Designing an antibody against a Salmonella helix-turn-helix regulator

Our target is a helix-turn-helix transcriptional regulator from Salmonella enterica. The site spans helices and adjoining loops, where a leucine-rich surface lies alongside a cluster of lysines.

Here is the target sequence: MHMNDDISCLFHSVSLELTSEKVALLIMSDYSKSWTIEELANNLLMSPSLFKKKMYNEVGSITTFINKLKLTEALRRLRTTNESVSKIATFLGYNSVSYFSKVFKKHLDLHPTDLRLKR

We start from this antibody Fv: VH: QVQLVQSGAEVKKPGSSVKVSCKASGGTSSIYIVSWVRQAPGQGLEYLGYIVPISGNANYNEKFKGRVTITADKSTSTAYMELSSLRSEDTAVYYCARRVIYPFSERSYILVWGQGTMVTVSS VL: DVVMTQSPLSLPVTLGQPASISCRSSQSLLDDDFPPSLNWFQQRPGQSPRRLIYKASNRASGVPDRFSGSGSGTDFTLKISRVEAEDVGVYYCMQSEFWPYTFGQGTKLEIK

Predicted complex (target, then binder):
Amino acid sequence: MHMNDDISCLFHSVSLELTSEKVALLIMSDYSKSWTIEELANNLLMSPSLFKKKMYNEVGSITTFINKLKLTEALRRLRTTNESVSKIATFLGYNSVSYFSKVFKKHLDLHPTDLRLKR
Amino acid sequence: QVQLVQSGAEVKKPGSSVKVSCKASGGTSSIYIVSWVRQAPGQGLEYLGYIVPISGNANYNEKFKGRVTITADKSTSTAYMELSSLRSEDTAVYYCARRVIYPFSERSYILVWGQGTMVTVSS
Amino acid sequence: DVVMTQSPLSLPVTLGQPASISCRSSQSLLDDDFPPSLNWFQQRPGQSPRRLIYKASNRASGVPDRFSGSGSGTDFTLKISRVEAEDVGVYYCMQSEFWPYTFGQGTKLEIK
């Protein structure tokens, strides 16, 4: 359904107009990479100060936006594969499974292990 | 837009079991949670447990462990709560509630509730 | 289990006046960088419960802006800026930080 495609709602044309749409493509090209503000800004041919301003106006928190992108991919993998929670956390570039699980719970009000058979 | 329709009221004797159903009006490919909550007459709300139908995992309040079983049938979009070894204290309205997970949307916090099922346990 | 304690348990209010309901948890819901997993529900007479507030201060979709939530740690408050006749019912706080999730006893709001 249209409501399940939250990430796709960020893309409205081939020529991406929003800074956040361009960031989403960079994150999705390599989920495991730890991007700095400077790296993201440079890749988008912007000064860091202009980049921060645009992202704040579009999404508020850059960290929250990136986490939500990663959690969307986490949900997809939890639904469609048998990968362990630990493997998914590593793929998404989280430094620990416990931090990933905390981020997951806080944003989605659900533990990632709830999507895995315990028996 | 989605409606949850619960099975009808039941009158049960102590020591028996009851199974309450909760059917959603439509299916979804999204991940969702079905929770079960009860309310004794004139009293507050009490959380029994929840199920995540895509995995089949259910989590129970320890107060009810051993007596409550929560299951789901994805093909019919129906969740079930079964409570065994019934006592008079189990007389309550039993509610199901469903939440669909949307990572980028506040709609992830919308709860849709069933109408409630009165279960009366009397000798 | 985390015990949630509401006060008052009965709250008669004059139409158009503000109302305030307190909820205290036996265990801190504080987290470093995340809002508390504290919810408020409304149950009108004869109806199923309805979520009003999530994460302590966020209004659920369709909830009027006269409802607001605040607090952190162990102390939380639901406020209604101007009580309307449709606000009659019982209000419950619920923590969803620690399993099992637990409700307060409820606060019955009545028009005097």

Every structure and binding effect we discuss comes from calculation rather than experiment. Antibody residues are labelled HC for heavy chain or LC for light chain, and unlabelled residues belong to the target. Numbering runs sequentially along each chain.

At the start, HC CDR1 and CDR3 rest against leucines including Leu75, Leu108 and Leu110, while HC CDR2 forms hydrogen bonds around Asp114. The light chain faces Lys102, Lys105 and Lys106. Each variant is made from the best design so far and compared with it.

1. HC Arg99Phe + LC Asp31Gly is predicted to weaken binding. The arginine, in CDR3, donates hydrogen bonds to the backbone of Leu108 and Asp109, which phenylalanine cannot do. Glycine in LC CDR1 gives up a salt bridge with Lys102. Either loss could be responsible, and we keep the starting design.

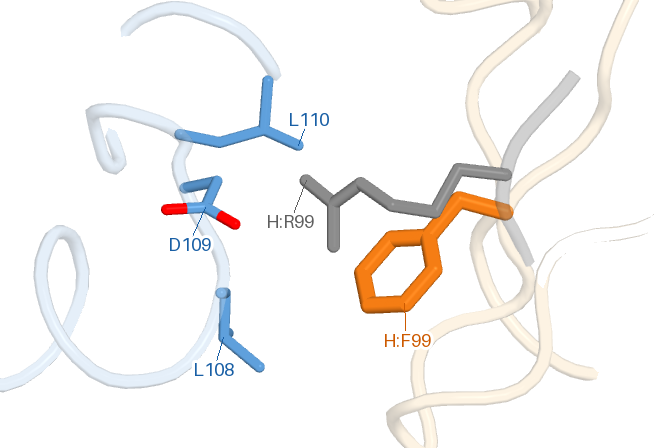
HC Arg99Phe near Leu108, Asp109 and Leu110, with the old side chain gray, the new one orange and target residues blue. The close-ups each come from a single predicted structure, whose polar contacts are dashed; the text follows the consensus of the predictions, so the two can differ.

2. HC Ser55Leu is disfavored by the calculation. This CDR2 serine hydrogen-bonds to the Asp114 backbone and sits against Leu115, whereas leucine only grazes Leu78 and Asp114. Nearby, HC Asn57 loses its bond to Thr113. Leucine seems to remove a polar anchor without adding useful packing.

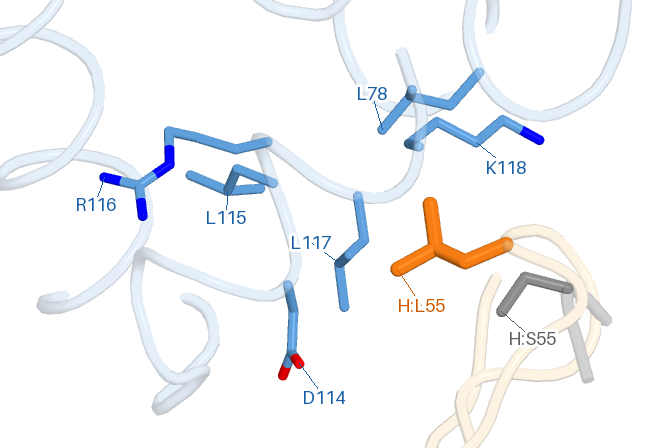
HC Ser55Leu beside target Leu78, Asp114 and Leu115.

3. With HC Ile33Gly, predicted affinity is far lower. The CDR1 isoleucine lies against Leu110, and glycine has no side chain to cover that hydrophobic surface. It may also loosen the loop, but the complex cannot be modelled reliably, so both ideas remain inferences.

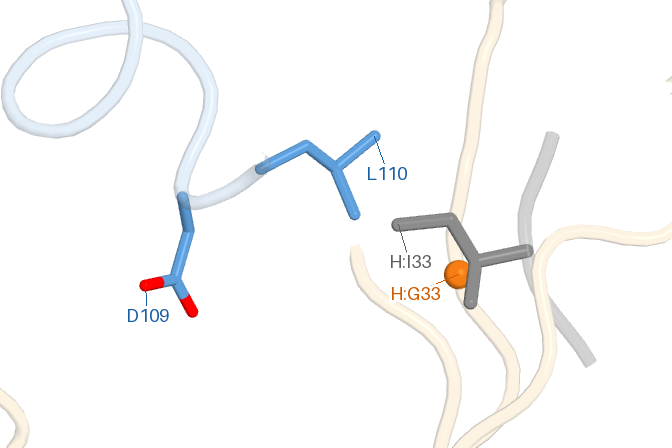
HC Ile33Gly with target Asp109 and Leu110.

4. HC Ser29His + LC Pro35Trp + LC Glu97Tyr is predicted to be damaging. The serine and proline only brush the target, but the glutamate, in LC CDR3, forms a salt bridge with Lys106. Losing that charge is a plausible cost, although there is no trustworthy structure of this variant to check.

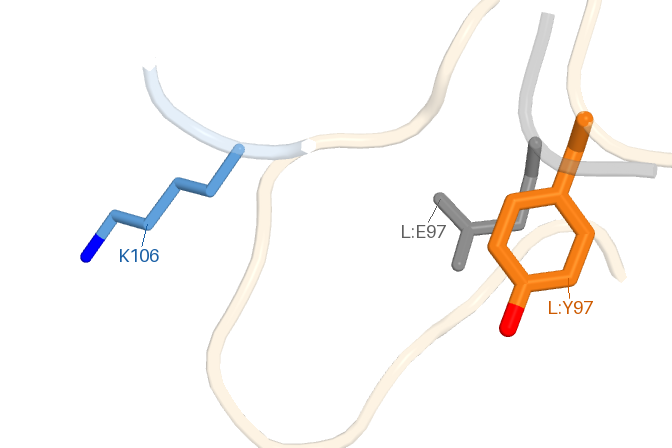
LC Glu97Tyr beside target Lys106.

5. HC Arg99Tyr + LC Pro35Trp is predicted to be tolerated, with no clear change. Tyrosine keeps the hydrogen bond to the Leu108 backbone but drops that to Asp109. The tryptophan, in LC CDR1, packs against Lys106 and His107 and hydrogen-bonds with Lys106. Gain and loss may cancel, and neither substitution is carried forward.

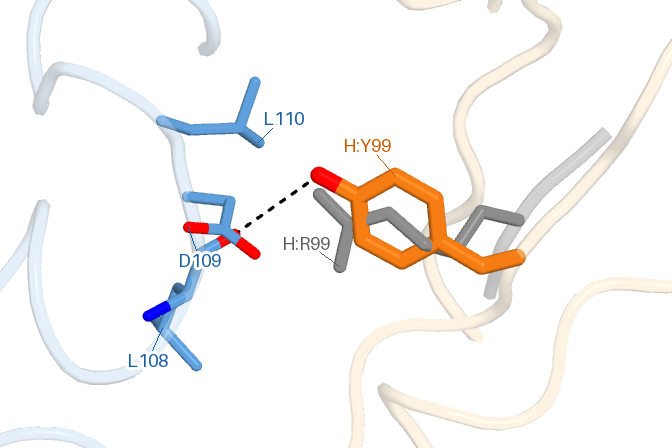
HC Arg99Tyr with target Leu108, Asp109 and Leu110.

6. HC Ser55Trp leaves predicted affinity about the same. Tryptophan trades serine's bond to Asp114 for backbone hydrogen bonds with Leu78 and Leu115, and lies against Leu115 and Leu117. So there is room for bulk here, and leucine's problem may have been its inability to hydrogen-bond. We keep serine.

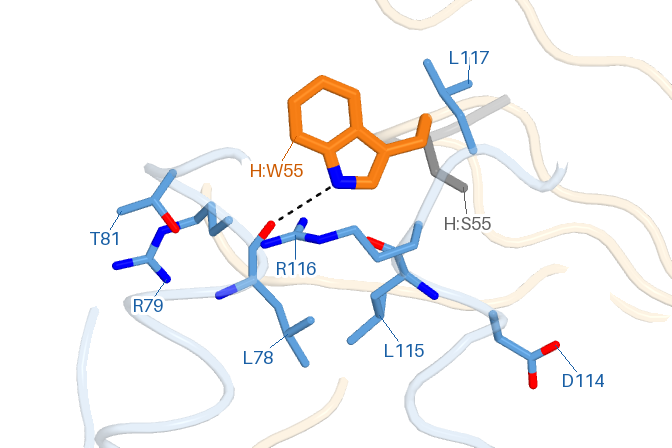
HC Ser55Trp among target Leu78, Asp114, Leu115 and Leu117.

7. HC Ile31Asp + HC Tyr102Asp is predicted to strengthen binding. In CDR1, isoleucine's packing against Leu75 and Leu115 gives way to a salt bridge with Arg79. HC residue 102 makes only glancing contact before and after, but its CDR3 neighbors gain packing, HC Ile101 with Leu110 and HC Pro103 with Lys68. Charge pairing or a better seated loop could explain the gain. This becomes the best design so far.

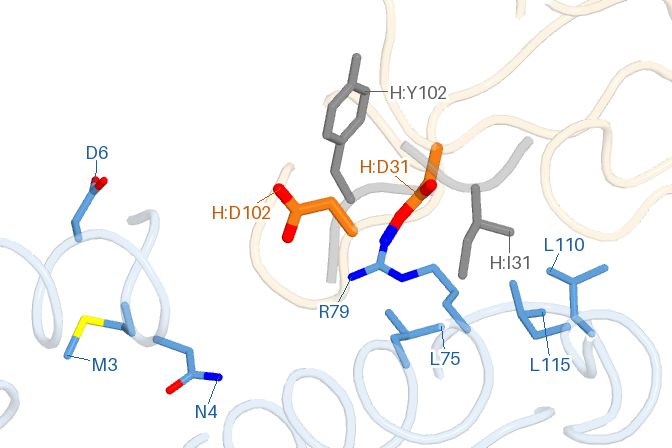
HC Ile31Asp + HC Tyr102Asp with target Asp6, Leu75, Arg79 and Leu115.

8. HC Tyr50Phe + LC Tyr101Asn comes out about even in the calculation. Phenylalanine in HC CDR2 preserves packing with Leu110 and Asp114 but lacks the hydroxyl that bonds to Asp114. The shorter asparagine in LC CDR3 loses a bond to the Asp109 backbone. These hydrogen bonds appear dispensable, but we do not adopt the variant.

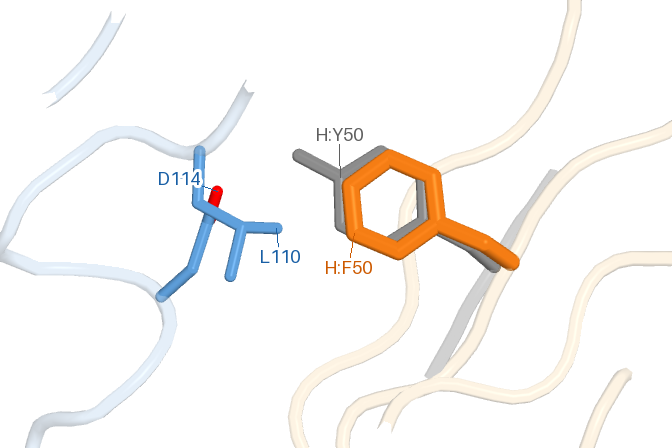
HC Tyr50Phe next to target Leu110 and Asp114.

9. HC Val52Thr + HC Asn57Pro + HC Phe104Tyr is predicted to be severely damaging. The asparagine hydrogen-bonds to the backbone of Thr113, Asp114 and Arg116, while proline, which has no donor, merely rests on Lys118. Threonine and tyrosine gain backbone bonds to Asp114 and Leu69 respectively, but tyrosine loses contact with Phe65, and HC Ser55 loses its bond to Asp114. Disruption of the CDR2 network by proline is a likely cause, though it is not isolated.

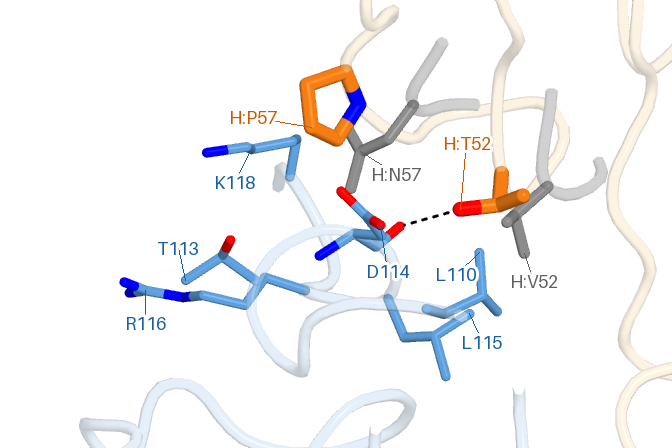
HC Val52Thr + HC Asn57Pro near target Thr113, Asp114, Arg116 and Lys118.

10. HC Arg99Ile is predicted to weaken binding greatly. The backbone hydrogen bonds to Leu108 and Asp109 disappear, and isoleucine finds no lasting contact. Together with the phenylalanine and tyrosine variants, this suggests that the position needs a long side chain ending in a hydrogen-bond donor.

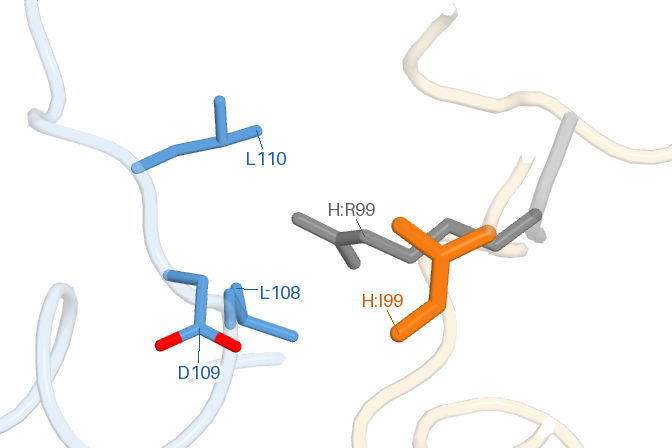
HC Arg99Ile near target Leu108, Asp109 and Leu110.

11. For HC Pro103Phe + HC Phe104Met + LC Ser37Leu, predicted affinity is lower. The new phenylalanine keeps proline's partners and adds Thr72, and the leucine reaches Lys105 and Lys106. Methionine, however, retains only Lys68, abandoning Phe65 and Leu69, and HC Ile101 slips off Leu75. The tip of HC CDR3 may depend on a rigid proline followed by an aromatic ring.

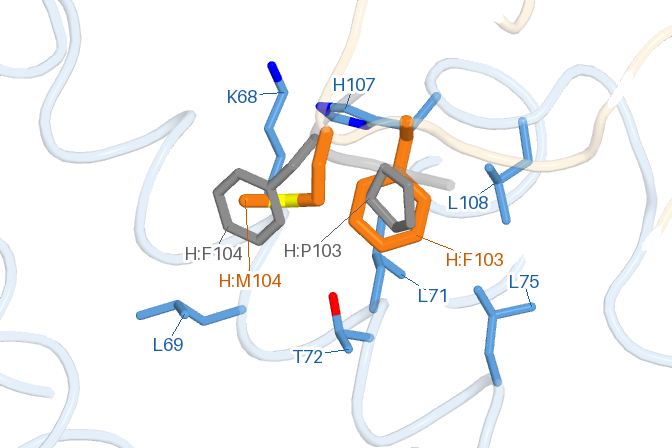
HC Pro103Phe + HC Phe104Met with target Lys68, Leu69, Thr72 and Leu75.

12. HC Tyr50Arg is predicted to be advantageous. Where tyrosine offers packing and a hydrogen bond to Asp114, arginine forms salt bridges with Asp109 and Asp114 and bonds to the Asp109 backbone. A positive charge between these carboxylates plausibly outweighs some lost CDR2 packing. LC Asp31 and LC Asp33 also gain salt bridges, to Lys106 and Lys102 respectively. This is now the best design so far.

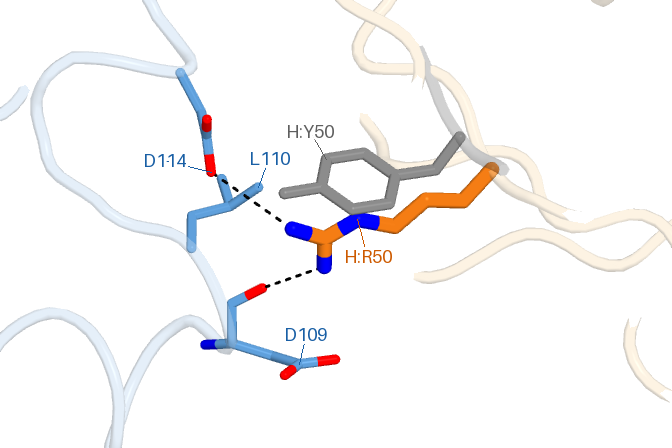
HC Tyr50Arg with target Asp109, Leu110 and Asp114.

13. LC Phe34Lys + LC Ser96Gln is strongly disfavored by the calculation. The CDR1 phenylalanine lies across Lys102, Val103 and Lys106, whereas lysine touches only Lys106 and brings positive charge to an already positive patch. Glutamine gains a hydrogen bond to Asp109, but LC Asp33 and LC Glu97 lose their salt bridges. Lost packing and repulsion probably both contribute.

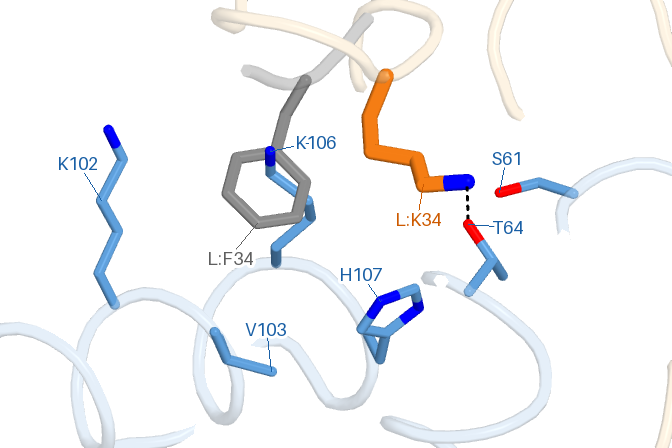
LC Phe34Lys beside target Lys102, Val103 and Lys106.

14. LC Phe34Met alone lowers predicted affinity. Methionine also holds only Lys106, and the salt bridge from LC Asp33 to Lys102 goes again. Hydrophobicity is apparently not enough, perhaps because a flat ring better covers Val103 and the aliphatic stems of the lysines.

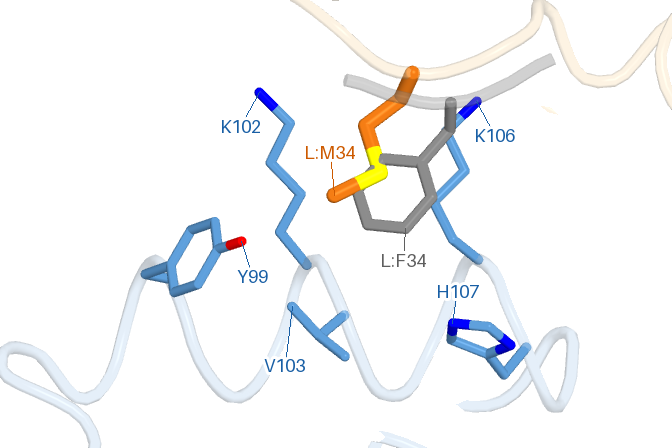
LC Phe34Met beside target Lys102, Val103 and Lys106.

15. The calculation disfavors HC Ser29His + LC Asp31Gln + LC Glu97Trp. Histidine, like serine, makes no stable contact. The light-chain substitutions remove salt bridges to Lys102 and Lys106. Tryptophan packs against Lys105 and Lys106, and its backbone bonds to Lys105, but this seems a poor exchange for the negative charges.

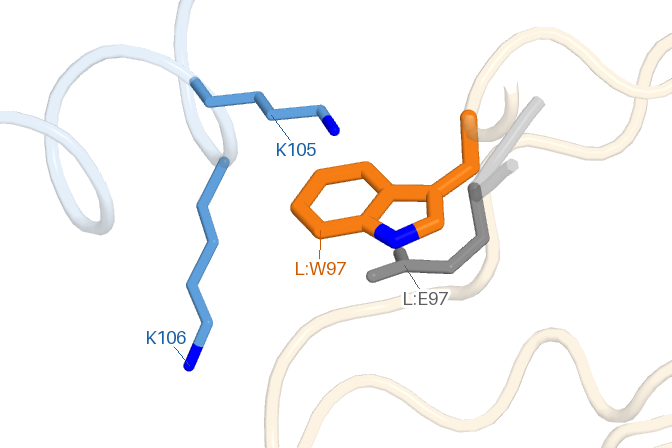
LC Glu97Trp with target Lys105 and Lys106.

16. With HC Asp31Leu + HC Arg50Asn + LC Glu97Asp, predicted affinity is higher. By now HC Asp31 only skims Arg79, and leucine restores packing across Leu75, Arg79 and Leu115. LC Asp97 keeps the salt bridge to Lys106. Asparagine surrenders arginine's salt bridges and makes no steady contact, while HC Val52, HC Asn57 and HC Asn59 gain contacts with Asp114. These gains may compensate, but LC CDR1 loses salt bridges too, so the contacts do not fully explain the result. We keep all three substitutions.

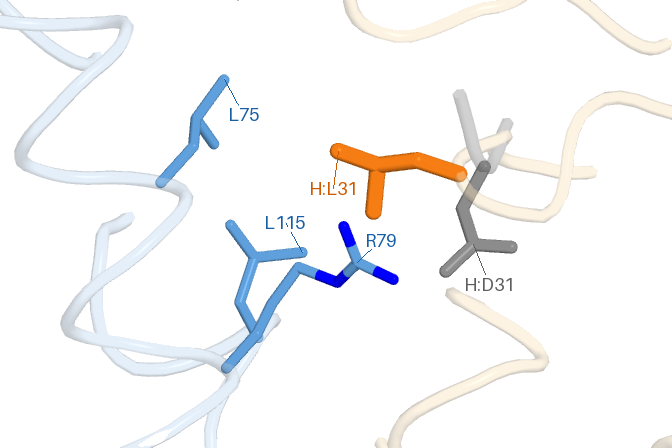
HC Asp31Leu among target Leu75, Arg79 and Leu115.

Variant 16 is the best design overall, with a confidently modelled interface and far stronger predicted binding than the start. Its net changes are HC Ile31Leu + HC Tyr50Asn + HC Tyr102Asp + LC Glu97Asp.

Here is its sequence: VH: QVQLVQSGAEVKKPGSSVKVSCKASGGTSSLYIVSWVRQAPGQGLEYLGNIVPISGNANYNEKFKGRVTITADKSTSTAYMELSSLRSEDTAVYYCARRVIDPFSERSYILVWGQGTMVTVSS VL: DVVMTQSPLSLPVTLGQPASISCRSSQSLLDDDFPPSLNWFQQRPGQSPRRLIYKASNRASGVPDRFSGSGSGTDFTLKISRVEAEDVGVYYCMQSDFWPYTFGQGTKLEIK

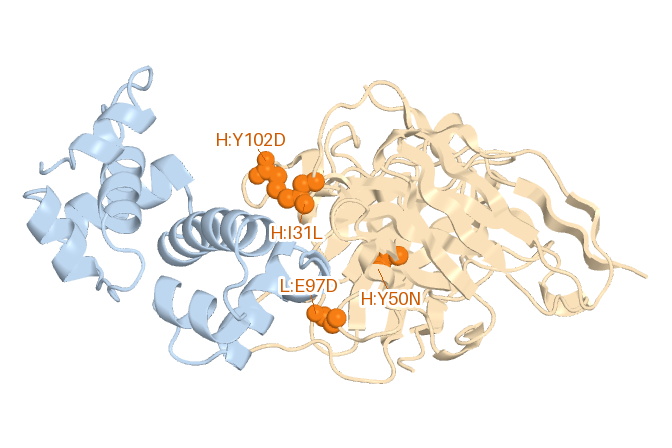
The final complex, with the target pale blue, the antibody pale orange and side chains that differ from the start as orange spheres.

So what does this target want? The predictions favor hydrogen-bond donors facing its exposed backbone: HC Arg99 for Leu108 and Asp109, and HC Ser55 and HC Asn57 around Asp114. They favor hydrophobic cover for the leucine-rich surface, supplied by HC Leu31, HC Ile101, HC Pro103 and HC Phe104. At the lysine cluster, they favor an aromatic ring at LC 34, accompanied by acidic residues at LC 31 and LC 97, although the evidence for those acids comes from combined substitutions. HC 50 is more adaptable: arginine is favored on its own, yet the final design does without it.

The predictions argue against purely hydrophobic side chains at HC 55 or HC 99, glycine at HC 33 and probably proline at HC 57. On the light chain, they argue against replacing the ring at LC 34 with a flexible side chain or removing the negative charge that faces the target's lysines.